Interviewer: The target is a PadR-like family transcriptional regulator: MRSEMIETLRPDGKKGVAMTEAHYKMLSTYVLSALDTEEPFTLNRLLEKVLEDFTDSIDSDLSWYVLQVKLDLEARGYIRTITPAYKKRLFLLKLTRQGQKQLQQQKLLADWSSE

The starting minibinder is: NEEEEEKEAAKKLIEELEEALFIFIDALMRGVSGEDPNVEEAKRLLDERIRAYRKIKRKIYKIYFNQ

Backbone model:
């Protein structure tokens, strides 16, 4: 079976990376779901969580692809990065309103497919 | 007292670890695109640095915060 390829976006307009649509959908849903919480979520914590959730994965590239998908979602306006004045070197990630809507749409499509 | 000083030092070390990882990731995001011939090395370094960060942080919590 041939997989359709997509190229991720970057906020700076530079060229992203290629991945299959299936891989992108899985990772984009994962990142959006992880950020669907009341408390701020750091980028460091997101990447650490990837290791926790995929402990048995032999894919050492997984964190790289999660980072690329995070950049893509930021470029699309679904998440934003906040650096608080009191800690200049802290990346806080949050869903935007558009990101919340996108996550709900992706969840609805998943439920519809699993009949 | 000594226990409070050790916990404060441990919090400082955790802050330093978080800042070091942040600096690395920020530099990586600025310097490597999907077309860069060094992308495979960037993937390896990212995986290595996150795993090291996690391992050290877990040891600090276990030793100084019983977690």

Designer: Every structure here, and every gain, loss or tie in binding, is computed rather than measured.

Interviewer: In the first step, should I expect the binder edits Phe22Trp, Glu35Tyr, Val39Leu and Lys43Arg to leave binding intact, or change it?

Designer: Change it, much for the worse, by prediction. Originally Phe22 rests on target Arg89 and Phe91, Val39 meets target Trp64, and Glu35 and Lys43 form salt bridges with target Lys15 and Asp61. The larger replacements may crowd these sites, but no reliable complex emerges. The starting design stays.

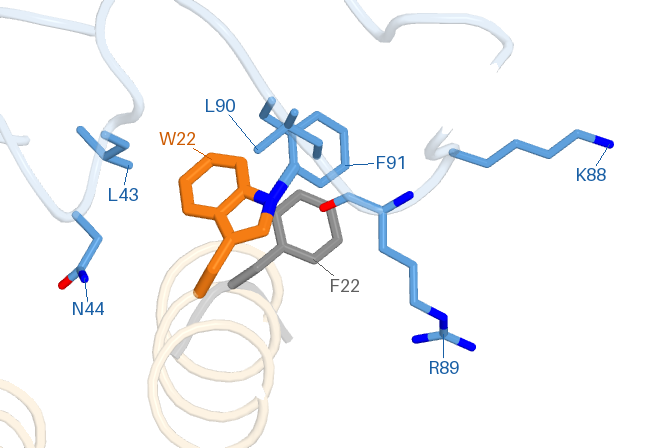
Phe22Trp, with the old side chain gray, the new one orange, and target residues including Arg89 and Phe91 blue. These views use one predicted model apiece and draw its polar contacts as dashes; some don't hold up in repeat predictions, and the text doesn't count them.

Interviewer: Tell me whether Met29Leu with Glu35Asp binds better or worse than the starting design.

Designer: Better, in the prediction, so both edits carry forward. Leu29 keeps methionine's backbone hydrogen bond to target Arg10 and its contacts with target Leu67 and Leu71, but leaves Phe91. Asp35 still touches target Lys15, without the salt bridge. Less flexible leucine may suit that hydrophobic patch, though either edit could be responsible.

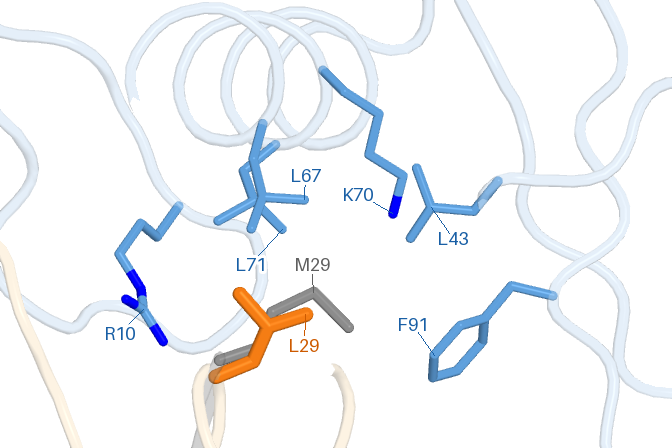
Met29Leu beside target Arg10, Leu67, Leu71 and Phe91.

Interviewer: True or false: with Asp47Asn and Arg54Phe, binding falls below that of the best design so far.

Designer: True, it is predicted to bind less well. Asn47 only grazes target Ser60, where aspartate sits closely, and Phe54 trades target Glu52 for Leu47. Elsewhere, binder Glu18 loses a hydrogen bond to target Asn44, and binder Ile25 leaves target Leu47, suggesting a shifted fit. Both edits are dropped.

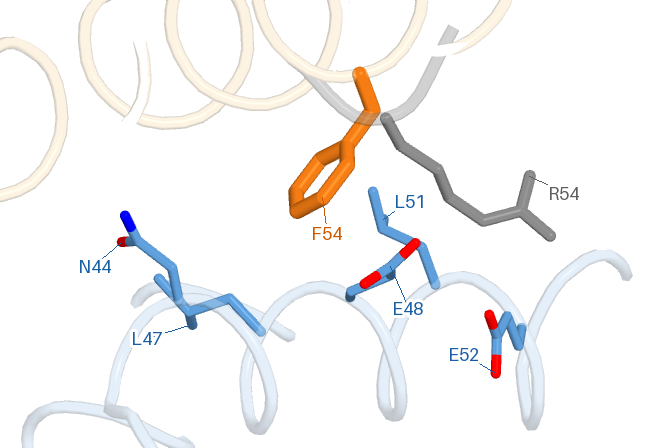
Arg54Phe beside target Leu47, Glu48 and Leu51.

Interviewer: Is binding preserved, improved or reduced following Glu15Asn, Arg30Leu, Leu46Gly and Arg51Lys?

Designer: Greatly reduced, in the model, with no dependable placement. Binder Leu46 normally lies against target Ser63 and Trp64. Glycine removes that side chain and may loosen the second helix, although the edits at binder positions 30 and 51 also affect interface residues.

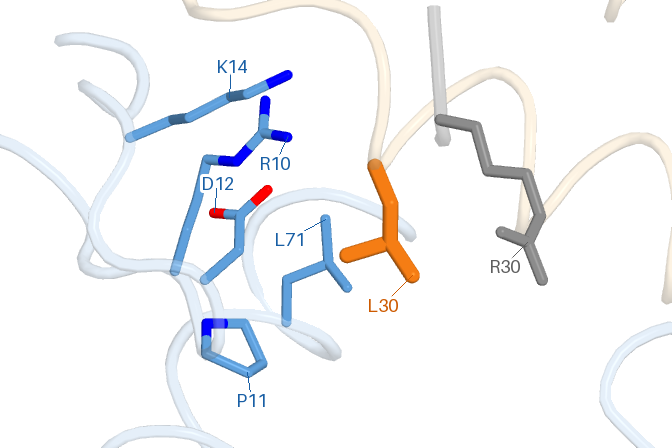
Arg30Leu near target Arg10 and Lys14.

Interviewer: Do Leu29Met, Val39Leu, Lys43Thr and Leu46Gly impair binding?

Designer: Yes, predicted binding is severely impaired, and the binder's position is uncertain. Its Val39, Lys43 and Leu46 all surround target Trp64, so changing them together probably disrupts that cluster. Threonine also lacks the charge to pair with target Asp61.

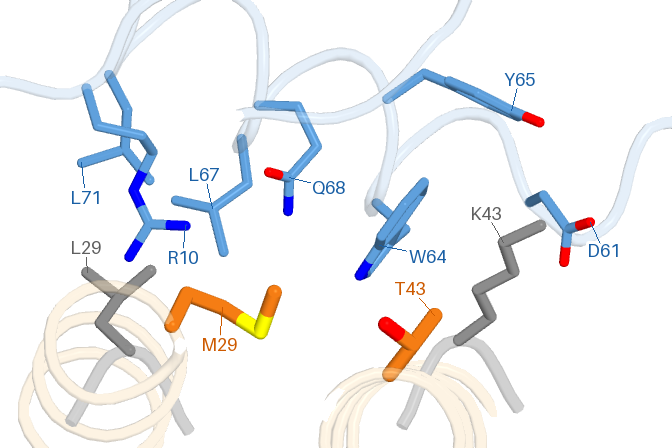
Leu29Met and Lys43Thr with target Asp61, Trp64 and Leu71.

Interviewer: Should I expect Asp26Gly, Leu29Ala, Ser33Glu and Leu46Lys to change binding?

Designer: Yes, expect a large change for the worse, without a trustworthy bound structure. Alanine probably cannot cover target Leu67 and Leu71 as Leu29 does, while lysine brings charge where Leu46 meets target Trp64.

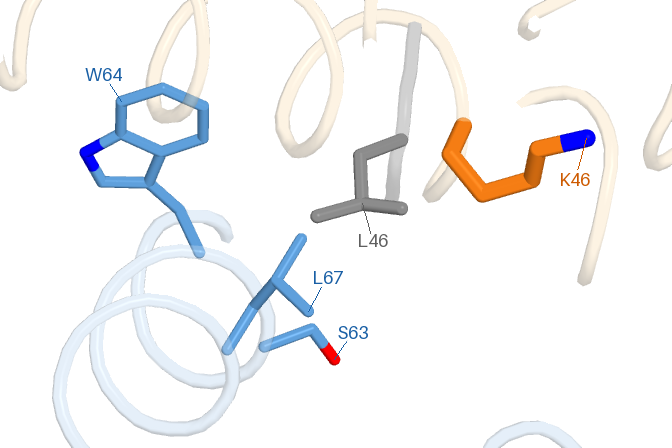
Leu46Lys, overlaid on the earlier pose, with target Ser63, Trp64 and Leu67.

Interviewer: Tell me whether Ile14Leu, Phe22Glu, Leu29Met and Arg54Leu leave binding better or worse.

Designer: Worse, by prediction. Glu22 leaves target Arg89 and Leu90 to hydrogen-bond with the backbone of target Leu43, Asn44 and Phe91. Meanwhile binder Glu18, Ile25 and Tyr53 lose contacts, and Leu54 misses target Glu52. These mixed changes single out no culprit.

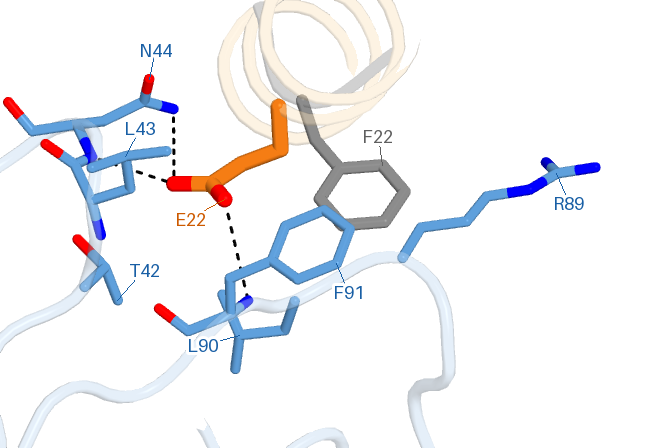
Phe22Glu beside target Leu43, Asn44 and Phe91.

Interviewer: True or false: Glu18Leu, Ser33Glu, Leu46Glu and Arg54Asn weaken binding.

Designer: True, predicted binding falls steeply, and the new contacts cannot be read reliably. Leucine cannot reproduce Glu18's side-chain hydrogen bond to target Asn44, and a carboxylate at binder position 46 may be costly to bury against target Trp64.

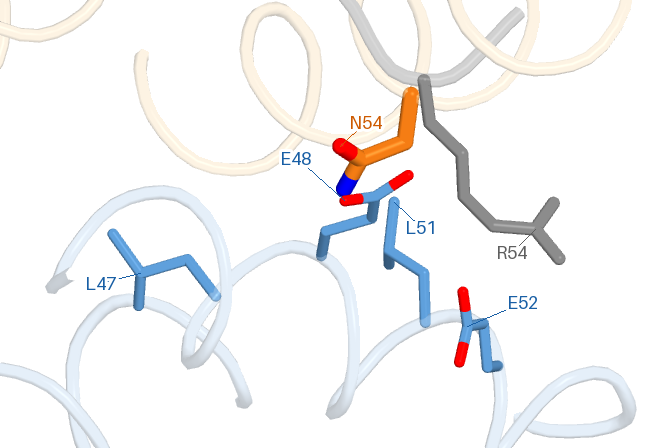
Arg54Asn, overlaid on the earlier pose, with target Glu48, Leu51 and Glu52.

Interviewer: Is binding preserved, improved or reduced following Leu29Tyr and Leu46Val?

Designer: Sharply reduced, the model suggests, with no settled arrangement. Tyrosine may be too bulky and polar for target Leu67 and Leu71, and valine too short for target Trp64.

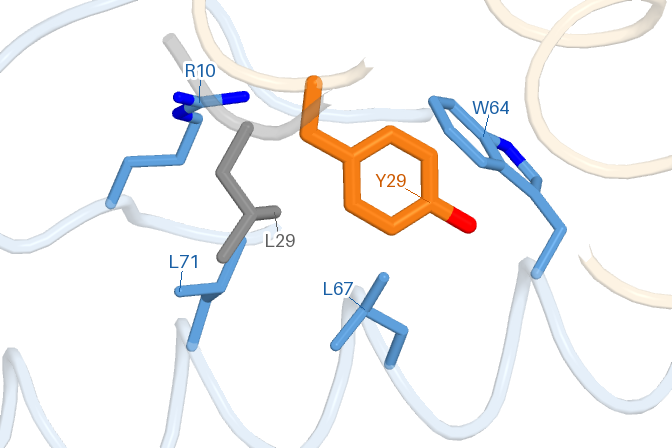
Leu29Tyr, overlaid on the earlier pose, with target Leu67 and Leu71.

Interviewer: Do Glu15Asp, Leu29Phe, Asp47Val and Arg51Lys impair binding?

Designer: Yes, heavily, in a prediction that yields no convincing complex. A ring at binder position 29 may again fit poorly, although valine also replaces a polar neighbor of target Ser60.

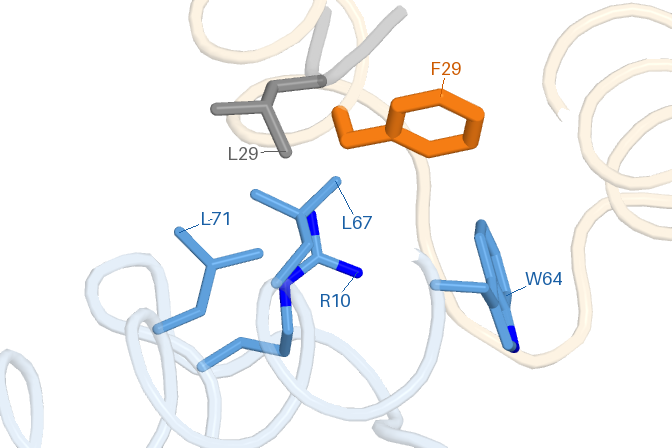
Leu29Phe near target Trp64, Leu67 and Leu71.

Interviewer: Should I expect Phe22Glu, Asp47Asn, Tyr53His and Lys55Ala to leave binding intact, or change it?

Designer: Expect about the same binding, so the edits are not kept. Glu22 hydrogen-bonds to the target backbone at Leu43 and Asn44, and Asn47 does so at Ser60. His53 only brushes target Asn44 and Glu48, and binder Leu28 leaves target Trp64, so gains and losses may cancel.

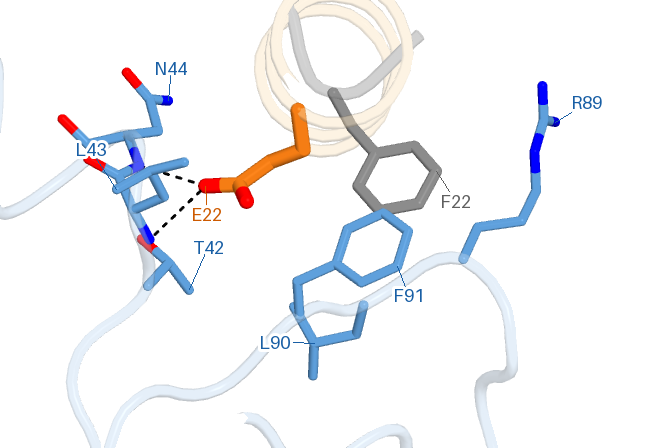
Phe22Glu with target Leu43, Asn44 and Phe91.

Interviewer: Tell me whether Asp26Asn, Arg30Leu, Gly34Glu and Asp47Lys leave binding better or worse.

Designer: Much worse, as computed. Glu34 touches target Val17 but loses glycine's backbone hydrogen bond to target Lys15, and Asn26 releases target Phe91. Lys47's new salt bridge with target Asp61 apparently cannot compensate. Glycine may allow a loop shape that other residues resist.

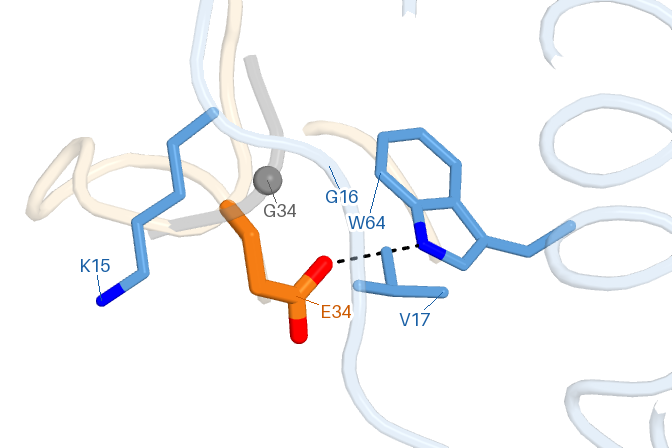
Gly34Glu beside target Lys15 and Val17.

Interviewer: True or false: Ile25Val with Leu29Met weakens binding.

Designer: False; it is predicted to bind about as well. Both residues keep their contacts and add target Leu43, with Val25 also reaching target Leu67. This patch seems to tolerate modest aliphatic swaps, but neither edit carries forward.

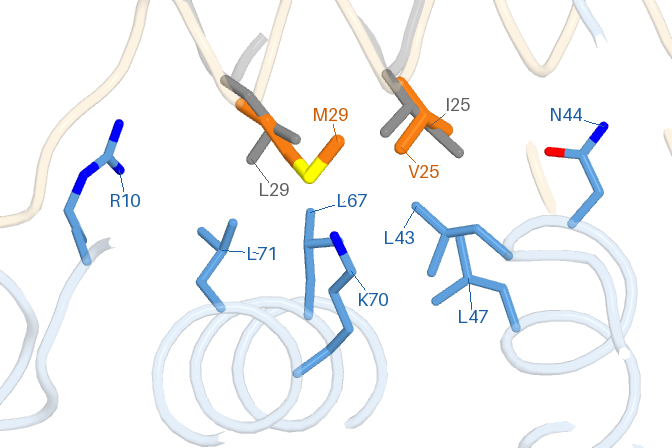
Leu29Met and Ile25Val with target Leu43, Leu47, Leu67 and Leu71.

Interviewer: Is binding preserved, improved or reduced following Leu29Ala, Arg30Lys, Leu46Arg and Asp47Ile?

Designer: Greatly reduced, by prediction, and this step gives no secure placement. Shrinking Leu29 and charging position 46 probably undermine the binder's hydrophobic contacts with target Leu67, Leu71 and Trp64. The best design so far still carries only Met29Leu and Glu35Asp.

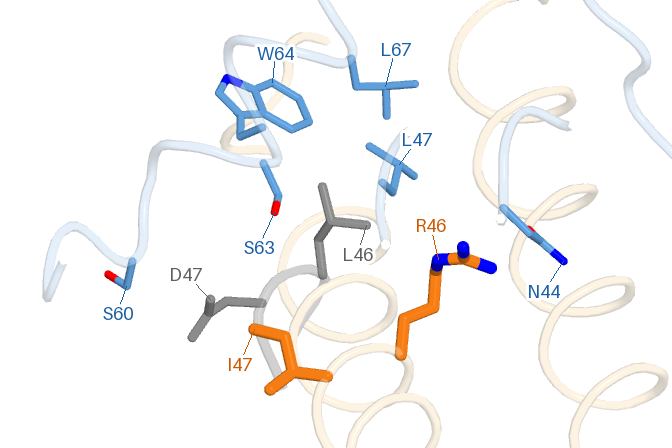
Leu46Arg and Asp47Ile, overlaid on the earlier pose, with target Ser60 and Trp64.

Interviewer: Do Phe22Glu, Ser33Pro, Asp47Asn and Tyr61Lys impair binding?

Designer: No, they improve predicted binding, so all four carry forward in the best design so far. Glu22 hydrogen-bonds to the target backbone at Leu43, Asn44 and Phe91, which phenylalanine's ring cannot do, and Asn47 bonds to target Ser60's backbone. Pro33 still touches target Lys14 and may stiffen the loop, while Lys61 makes no lasting contact. Glu22 and Asn47 also appear in an earlier tie, so credit belongs to the combination.

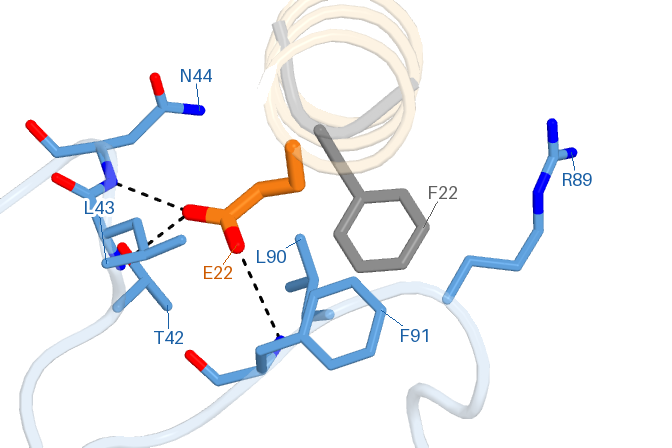
Phe22Glu among target Leu43, Asn44, Leu90 and Phe91.

Interviewer: Should I expect Pro33Ser and Asp35Glu to change binding?

Designer: Yes, for the worse, in the model. Glu35 regains its salt bridge with target Lys15, but binder Glu22 loses its bond to target Phe91's backbone. Loop geometry may matter more than that charge pair.

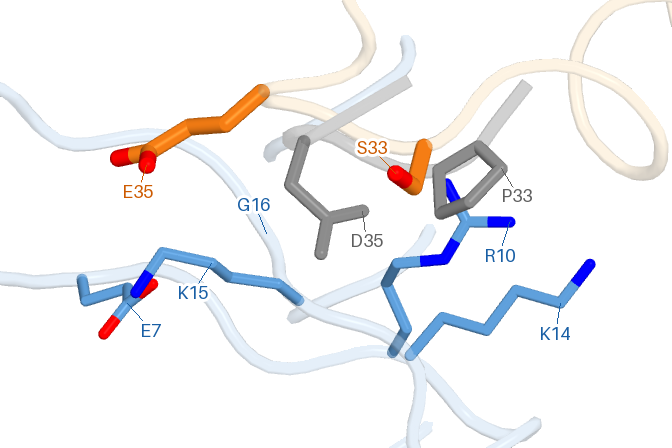
Pro33Ser and Asp35Glu beside target Lys14 and Lys15.

Interviewer: Tell me whether Glu18His, Asp26Val, Pro33Trp and Gly34Leu leave binding better or worse.

Designer: Far worse, by prediction. His18 hydrogen-bonds to target Thr42 and Asn44, but Leu34 loses the backbone bond to target Lys15, which binder Asp35 also leaves. Replacing glycine again seems disruptive, though this step does not isolate it.

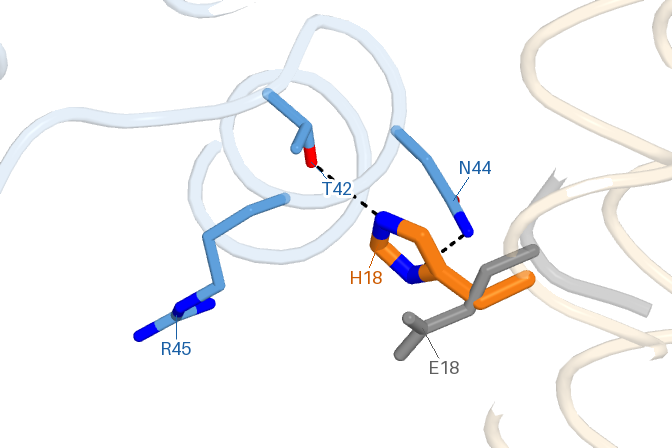
Glu18His beside target Thr42 and Asn44.

Interviewer: True or false: Glu41Ala with Arg54Phe weakens binding.

Designer: False; predicted binding is about equal, and neither edit is kept. Binder position 41 has no stable target partner, while Phe54 retains target Leu51 and adds Glu48 without evident benefit.

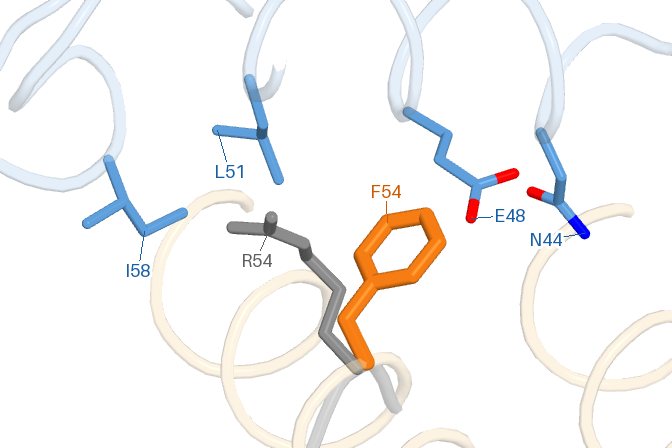
Arg54Phe beside target Glu48 and Leu51.

Interviewer: Which design is best overall?

Designer: The predictions favor the one carrying Phe22Glu, Met29Leu, Ser33Pro, Glu35Asp, Asp47Asn and Tyr61Lys: NEEEEEKEAAKKLIEELEEALEIFIDALLRGVPGDDPNVEEAKRLLNERIRAYRKIKRKIKKIYFNQ

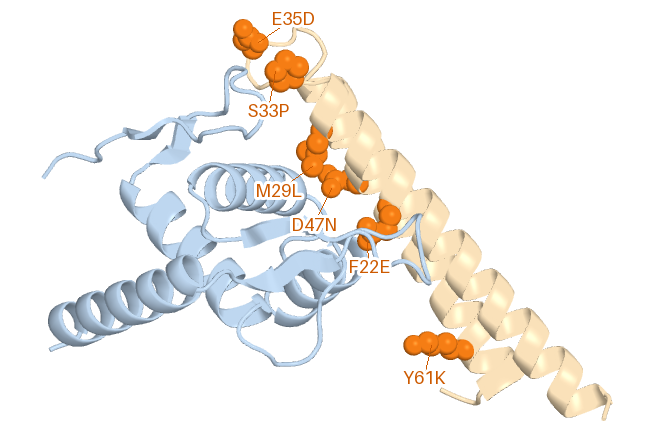
The final complex, target pale blue and binder pale orange, with changed side chains as orange spheres.

Interviewer: What does this target want from a binder?

Designer: The predictions favor a medium-sized aliphatic side chain, binder Leu29, against target Leu67 and Leu71, and binder Val39, Lys43 and Leu46 around target Trp64, with the lysine pairing with target Asp61. They also favor hydrogen bonds to the target backbone from binder Glu22, Gly34 and Asn47, with Pro33 and Asp35 flanking the glycine. They argue against replacing Leu46 or Gly34, or putting alanine or an aromatic ring at position 29, although each of those edits comes bundled with others.